Substitutions in a minibinder against a Mut7-C RNase domain-containing protein

The target is a bacterial Mut7-C RNase domain-containing protein.

Target sequence: MRLISNLKFIVDNNVGKLAKWLRIMGYDTLFFNGSDDSGMIAIALAEDRVILTRDTQIIKRRVVTRGQLKAILIQSDEPERQMRQVIDSLNLDWQFKSFTICLECNQPLVERSKQQVKDLVPPYVFKTQSQYMECPACHRIYWRGTHWQAMTKKLGKFTKS

Starting minibinder sequence: MDVLELLKEAINKEEVKEIVKNPEASKRFVKKLQERFGEEGYEVRRIRKELVPFGARVYRPSDGSKALDLVIHPSRKVFVFLSDGDLYELSLN

Computed backbone of the complex, before any changes:
């Protein structure tokens, strides 16, 4: 029986689209939109996060080369290839805890009943969906509609099959 | 005085706690650093760091080069990044 990994990530500006994909999979992923890598490294060390970056200078840091901090140098500028690399490199389970993390805020989602969202979602969605999640910070509501199904189908194609 | 020894003298747990709790305290803290480090000829500039309450850079008096970066994490951990790429987690009393 495989233990569920509690991996956490931090991504920089150069690979920012990875944050959305990793959050869809249920992984806690911070987006670092700064130009100075010392802040990102401090966060990664203090919070036990894997750094995903295209910046070779980060990979060359002694904290990385000595193994205190894990960092992955992302080879491609195309998001799909970036995700394939990350999934393969870390053997990620794309079905791990999907539908649990706010794609915008990185906050854990809270389940909402159908009655709680009655006037908060489009009528077609209300009629056709039964499970709703809400971000407690930004109040965005998520459901497993066609957009979500398309994203998860795409994630399935990134895996080693 | 060595820049790491000076830094250990200039920072204590209560200041770090205050900076994490109240970001406005960082203005007083950077001014304190500028005054103390300035006595030894160093220049200190605050550096905006994404996702952390405090960042600063210390410059050497000899040539104006970077001597270290100081980063305070929300967990109250303090990291020091030296110019040669070495990193310390600073132990506070």
């Amino acid at each position: 029986m495989r233990l569920i990994s509690n991996l956490k990530f931090i991504v920089d500006n150069n690979v920012g689209k990875l944050a959305k994909w990793l959050r869809i999979m249920g992984y806690d992923t911070l987006f670092f939109n700064g130009s100075d890598d010392s802040g990102m490294i401090a966060i990664a060390l203090a919070e036990d996060r894997v750094i995903l970056t295209r910046d070779t200078q980060i990979i060359k840091r002694r904290v990385v080369t000595r193994g205190q901090l894990k960092a992955i140098l992302i080879q491609s500028d195309e998001p799909e290839r970036q995700m394939r690399q990350v999934i393969d490199s870390l053997n990620l389970d794309w079905q791990f805890k999907s539908f649990t993390i706010c794609l915008e805020c990185n906050q854990p989602l809270v389940e909402r009943s159908k009655q709680q969202v009655k006037d908060l979602v489009p009528p077609y969605v209300f009629k056709t969906q039964s499970q709703y999640m809400e971000c407690p910070a930004c109040h965005r509501i998520y459901w497993r509609g066609t957009h979500w199904q398309a994203m998860t189908k795409k994630l399935g194609k990134f895996t080693k099959s | 005085m060595d820049v790491l020894e000076l830094l250990k003298e200039a920072i204590n747990k209560e200041e770090v706690k205050e900076i994490v709790k109240n970001p406005e305290a960082s203005k007083r803290f950077v001014k304190k650093l500028q005054e103390r480090f300035g006595e030894e000829g160093y220049e200190v500039r605050r550096i905006r760091k994404e996702l952390v309450p405090f960042g600063a850079r210390v410059y050497r008096p000899s040539d104006g080069s970077k001597a270290l970066d100081l980063v305070i994490h929300p967990s109250r951990k303090v990291f020091v990044f030296l110019s040669d790429g070495d990193l310390y987690e600073l132990s506070l009393n």

Nothing here has been measured in the laboratory: all structures and all effects on binding are computed predictions.

1. The starting design serves as the first running best. L51K replaces the binder's Leu51, a loop residue that lies against Leu30, Phe32 and Ile43 of the target. The substitution is predicted to be severely damaging, and the variant has no reliable placement on the target. The likely reason is that these target side chains form a hydrophobic patch, where a lysine would have to shed water without finding an opposite charge in return.

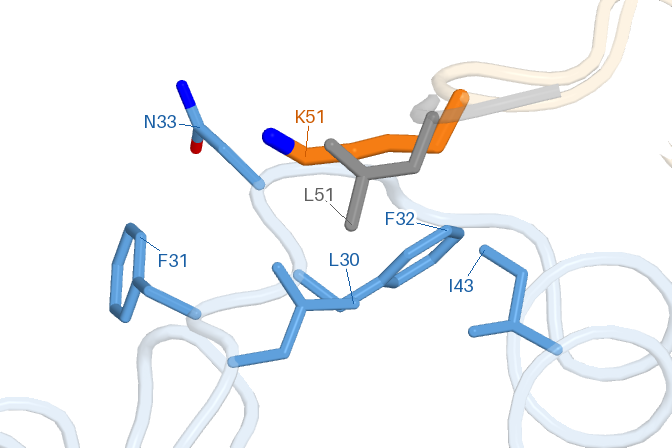
L51K, with the old side chain in gray, the new one in orange, and target residues Leu30, Phe31, Phe32, Asn33 and Ile43 in blue. Each close-up shows one of several predicted models, with close polar atoms joined by dashes; the description keeps to bonds found in a majority of the models.

2. F79I and D86Q alter two binder strands at once. Phe79, in strand 4, rests on the target's helical residues Ala42, Leu45 and Ala46, while Asp86, in strand 5, forms a salt bridge with target Arg62. Predicted affinity is far lower, and no dependable complex emerges. Isoleucine may cover the helix less fully than an aromatic ring, and glutamine lacks the charge for a salt bridge, but the two effects cannot be separated here.

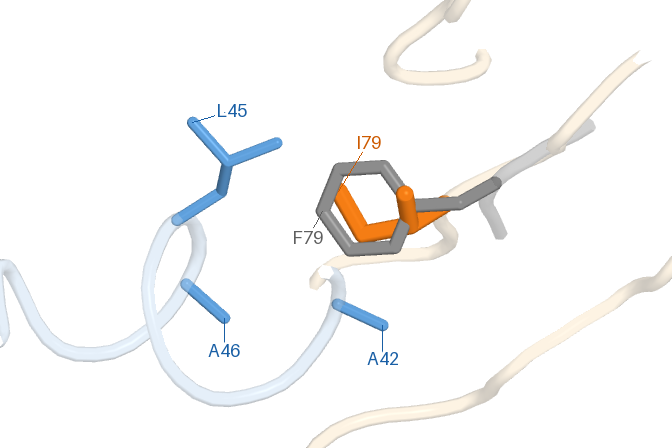
F79I beside target residues Ala42, Leu45 and Ala46.

3. D86Y changes only the binder's Asp86, the partner of target Arg62. This variant is expected to reduce affinity, and its binding geometry is uncertain. Tyrosine can lie against an arginine, but it is bulky and uncharged, so the result suggests that the small, negatively charged aspartate suits this site better.

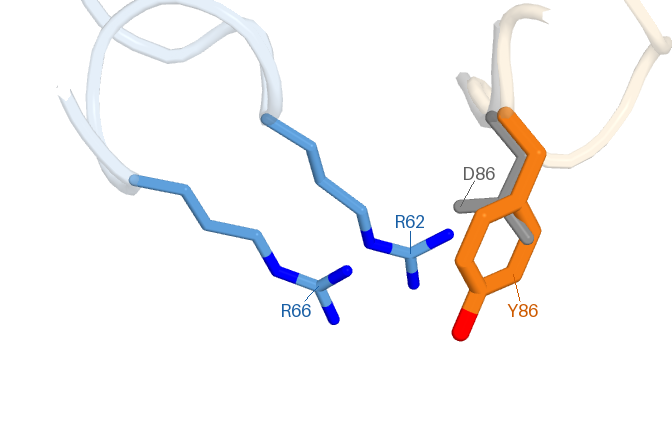
D86Y with target residues Arg62 and Arg66.

4. D69P places a proline in strand 3 of the binder, where Asp69 hydrogen bonds to target Ser38 and sits close to the like charge of target Asp36. The change is predicted to be strongly deleterious, leaving no trustworthy bound structure. Proline cannot make the side-chain hydrogen bond, and it has no backbone NH for pairing between strands. These costs probably outweigh any relief of charge repulsion.

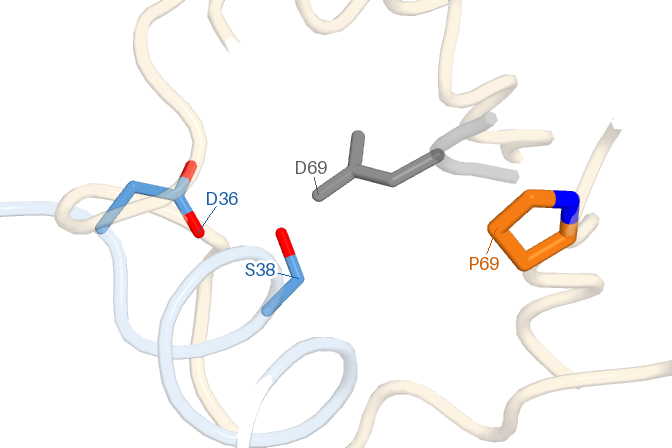
D69P, laid onto the earlier design's pose, with target residues Asp36 and Ser38.

5. F79M exchanges the binder ring that covers target Ala42, Leu45 and Ala46 for a flexible methionine. It is predicted to be very harmful, and the new contacts cannot be assigned with confidence. Hydrophobic character alone seems insufficient here. Alanines leave a shallow surface on a helix, which a broad, rigid ring may fill better than a narrow chain.

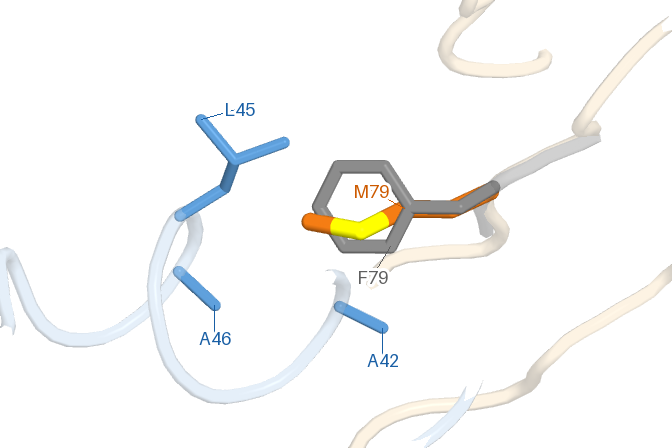
F79M beside target residues Ala42, Leu45 and Ala46.

6. R57L comes together with H73W. In the binder, Arg57 of strand 2 forms a salt bridge with target Asp36, and His73 of strand 3 touches target Ile43, Ala46 and Glu47, hydrogen bonding to the last. The pair is expected to reduce affinity greatly, and the variant cannot be positioned reliably. Leucine gives up a complementary charge, and tryptophan may be too large to reproduce the histidine's fit. Either change, or both, could be responsible.

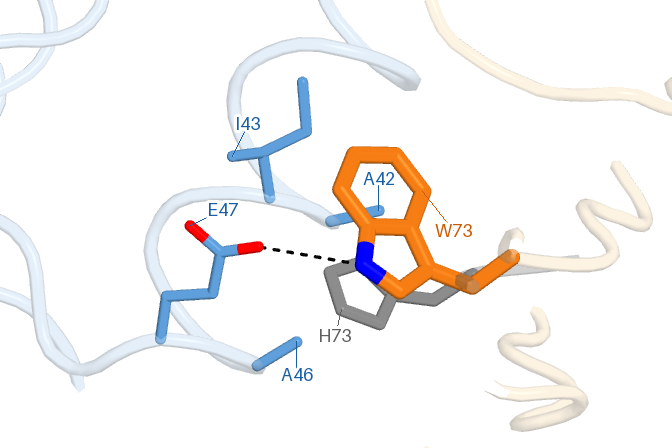
H73W with target residues Ala42, Ile43, Ala46 and Glu47.

7. V52Y enlarges the binder's loop residue Val52, which touches target Ile43. Predicted affinity is far higher, and this variant becomes the running best. Tyr52 keeps the contact with Ile43, extends to target Phe32 and Gly39, and hydrogen bonds to target Asp36. Its ring probably fills space that valine left open above the glycine, which has no side chain. Nearby, binder Lys49 trades its salt bridge with target Asp36 and its hydrogen bond to target Ser38 for packing against Phe32. Binder Glu50 leaves Phe32, and binder Asp69 settles against Ser38.

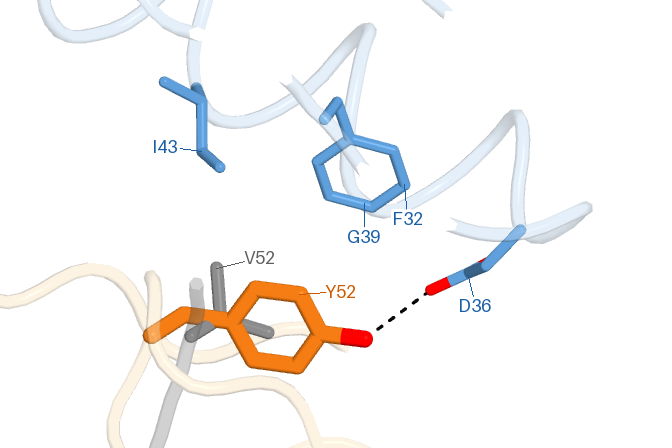
V52Y with target residues Phe32, Asp36, Gly39 and Ile43.

8. With Tyr52 in place, I47L and V71F are added. The binder's loop residue Ile47 only grazes target Asp36, whereas Val71, in strand 3, sits against target Ser38 and Ala42. The combination is predicted to be highly damaging and is not kept. Leu47 remains marginal, and Phe71 adds a contact with target Gly39. However, binder Tyr52 loses its hydrogen bond to Asp36, and binder Lys49 and His73 part from target Phe32 and Ile43, respectively. The larger ring may wedge the surfaces apart, although its effect is not isolated.

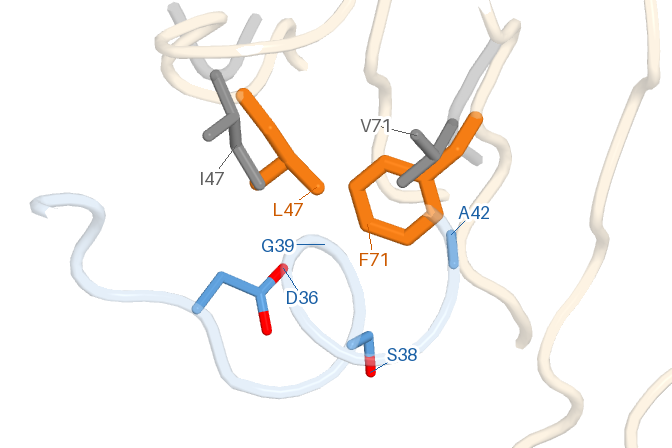
V71F and I47L with target residues Asp36, Ser38, Gly39 and Ala42.

9. K77Y and D86W introduce two aromatic side chains into the binder. Lys77, in strand 4, makes only glancing contact with target Ala46, and Asp86 pairs with target Arg62. Predicted affinity is much lower than for the running best, with no well-defined binding mode. Loss of the salt bridge is a plausible contributor, as in variant 3, but the tyrosine may carry a cost of its own.

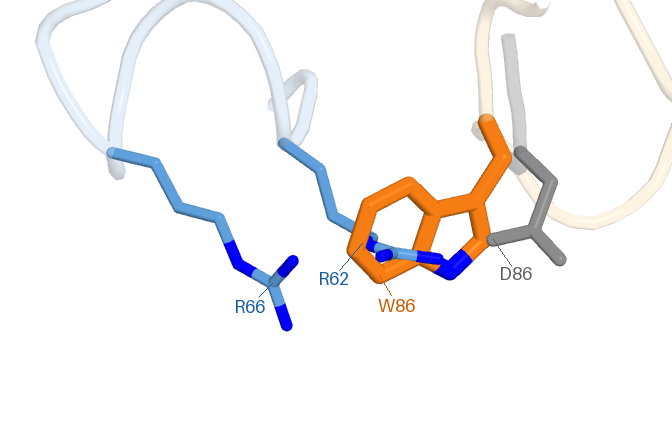
D86W, laid onto the earlier design's pose, with target residues Arg62 and Arg66.

10. F79L is combined with G85E. Binder Phe79 covers target Ala42, Leu45 and Ala46, while binder Gly85, in strand 5, has no lasting contact with the target. This variant is predicted to be strongly deleterious, and its interface is unresolved. The pair does not separate the two substitutions, but the outcome agrees with variants 2 and 5 in suggesting that a nonaromatic side chain is a poor replacement for Phe79.

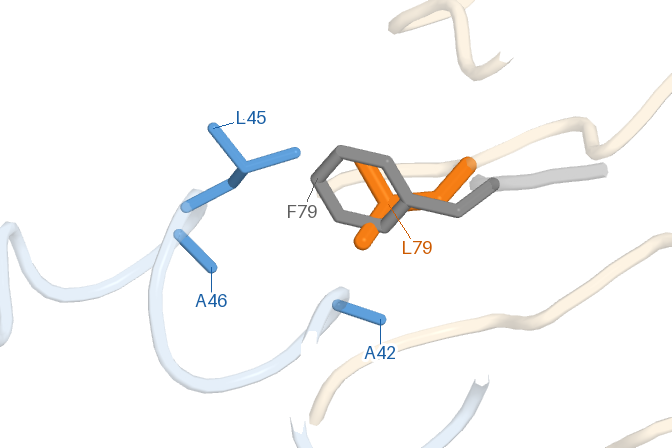
F79L beside target residues Ala42, Leu45 and Ala46.

11. F81I replaces the other phenylalanine of binder strand 4, which lies over target Ser38, Ile41 and Ala42. The substitution is expected to reduce affinity sharply, and no credible bound arrangement is found. Phe79 and Phe81 project from the same face of the strand onto successive turns of the target helix. A shorter, branched isoleucine probably leaves part of that surface uncovered.

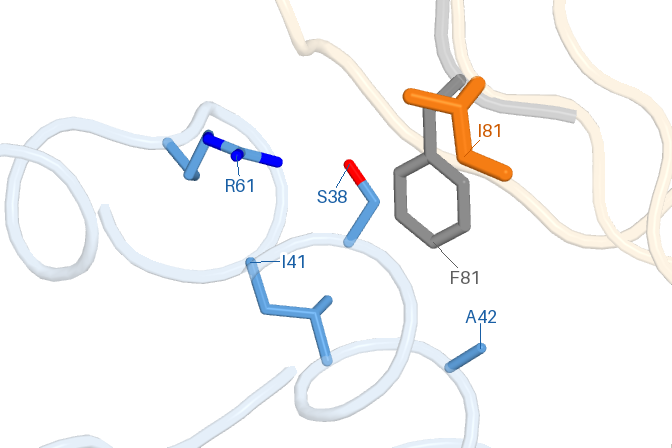
F81I with target residues Ser38, Ile41, Ala42 and Arg61.

12. Y52F removes the hydroxyl from binder Tyr52, which hydrogen bonds to target Asp36 while its ring meets target Phe32, Gly39 and Ile43. The change is predicted to be neutral, so the running best retains tyrosine. Phe52 still touches Phe32 and Gly39 but loses Ile43 and the hydrogen bond. Binder Glu50 gains contacts with target Phe32, Asn33 and Gly34, while binder Lys49 slips off Phe32. The ring therefore seems to supply most of the advantage over valine, although the rearranged loop may compensate for the missing hydroxyl.

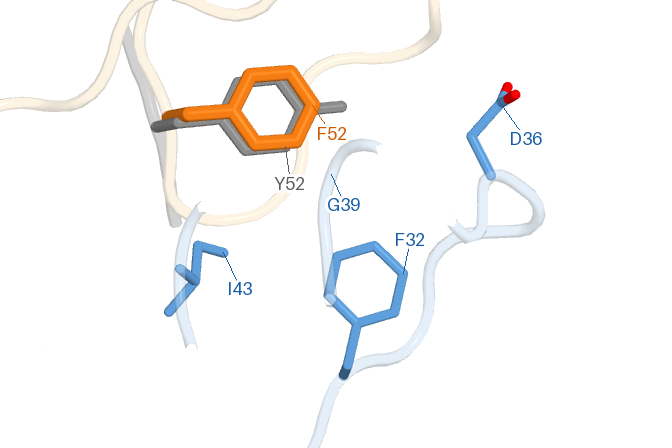
Y52F with target residues Phe32, Asp36, Gly39 and Ile43.

13. D84N and G85E change adjacent binder residues where a loop enters strand 5. Neither Asp84 nor Gly85 touches the target consistently. Together the substitutions are predicted to be beneficial, and both pass into the running best. Asn84 makes a backbone hydrogen bond to target Arg62, and Glu85 lies against that arginine and hydrogen bonds to its backbone. Moving the negative charge along by one residue may fit this segment more closely to a basic part of the target, but neither substitution can be credited alone.

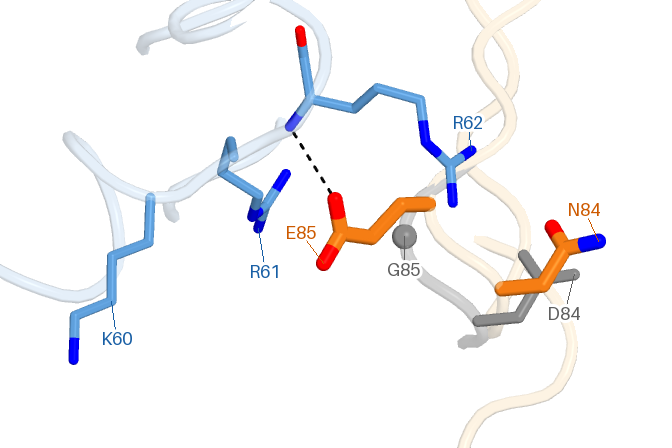
G85E and D84N with target residues Lys60, Arg61 and Arg62.

14. D69P is now paired with E85D. Binder Asp69 touches and hydrogen bonds to target Ser38, near target Asp36, and binder Glu85 engages target Arg62. The variant is predicted to be very harmful, and its position on the target is indeterminate. Proline alone has a similar effect in variant 4 and could account for this result, so little can be inferred about the shorter acid at position 85.

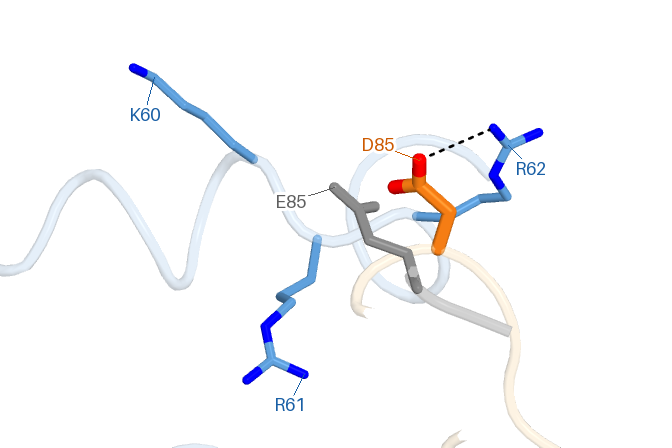
E85D with target residues Lys60, Arg61 and Arg62.

15. K49N shortens the binder's loop residue Lys49, which in the running best leans on target Phe32. The substitution is expected to enhance affinity and is carried forward. Asn49 preserves the Phe32 contact and adds a hydrogen bond to the backbone of target Asn33. The lysine's salt bridge has been absent since Tyr52 arrived, so a compact, neutral amide that can pair with the target loop probably makes better use of the position.

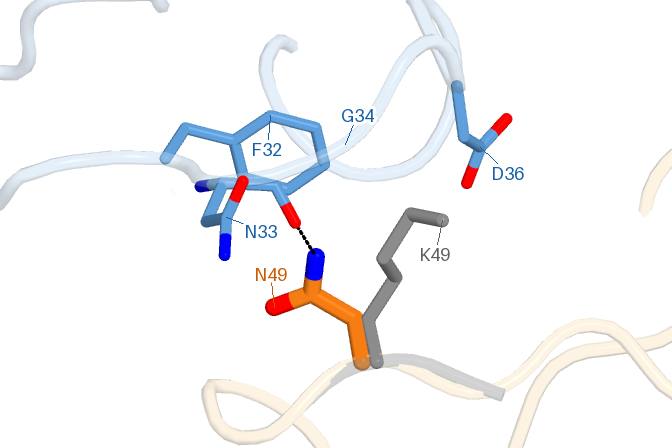
K49N with target residues Phe32, Asn33, Gly34 and Asp36.

16. E24K and E85G remove two acidic side chains from the binder. Glu24, in helix 3, has no persistent target contact, whereas Glu85 now lies against target Arg61 and Arg62 and hydrogen bonds with the latter. The pair is predicted to be tolerated, with no clear gain, and the running best stays as it is. Lys24 also makes no regular contact, and Gly85 only brushes Arg62. The lost contacts do not explain the unchanged outcome: Glu85 may be dispensable once Asn84 is present, or E24K may offset its loss.

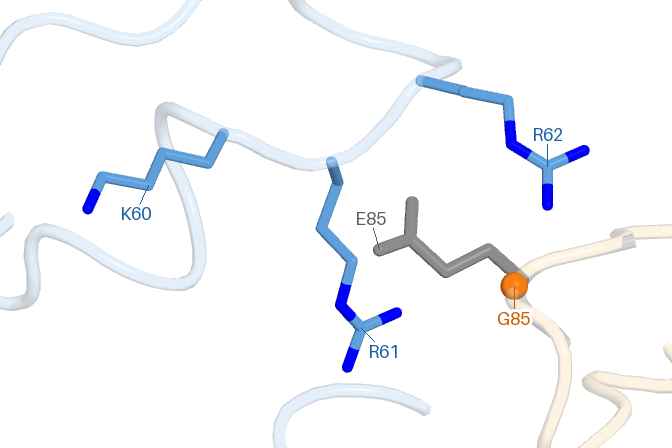
E85G with target residues Lys60, Arg61 and Arg62.

17. P61I accompanies E85G in this variant. The binder's Pro61 lies in a loop without sustained target contact, and its Glu85 meets target Arg61 and Arg62. Predicted affinity is far lower, and the complex cannot be modelled with confidence. Because E85G is tolerated in variant 16, suspicion falls on P61I. The proline may help shape the binder's own fold, a role that interface contacts would not reveal.

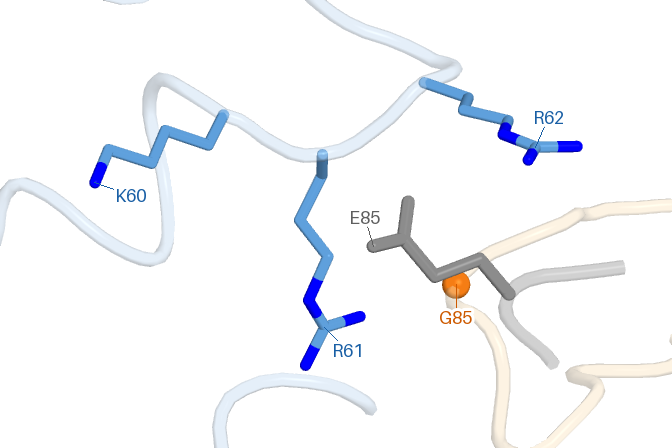
E85G beside target residues Lys60, Arg61 and Arg62.

The best design overall is variant 15, which carries K49N, V52Y, D84N and G85E. Its predicted affinity is far higher than that of the starting design, and its interface is modelled with confidence.

Final minibinder sequence: MDVLELLKEAINKEEVKEIVKNPEASKRFVKKLQERFGEEGYEVRRIRNELYPFGARVYRPSDGSKALDLVIHPSRKVFVFLSNEDLYELSLN

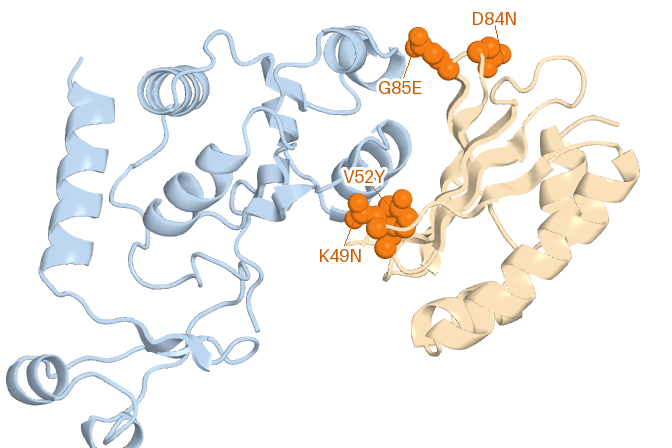
The whole final complex, with the target in pale blue, the binder in pale orange, and the side chains that differ from the start as orange spheres.

The predictions favor a binder that covers the target helix from Ser38 to Glu47 with closely fitted side chains. On the binder's strands, this means phenylalanines at 79 and 81, accompanied by a small Val71, with Asp69 and His73 hydrogen bonding at either end of that helical stretch. In the adjoining binder loop, they favor hydrophobic Leu51 and an aromatic ring at 52, either tyrosine or phenylalanine, to reach target Phe32 and Gly39.

Around this core, the favored contacts are polar. Binder Asn49 meets the backbone of target Asn33, and binder Asp86 supplies a negative charge for target Arg62. The binder's Asn84 and Glu85 engage the same arginine, although the need for Glu85 is uncertain.

The predictions disfavor lysine at binder position 51, proline at 69, nonaromatic replacements at 79 or 81, and uncharged replacements at 86. On the less direct evidence of paired substitutions, they also argue against adding bulk at binder positions 71 and 73, and against replacing the binder's Arg57 or Pro61.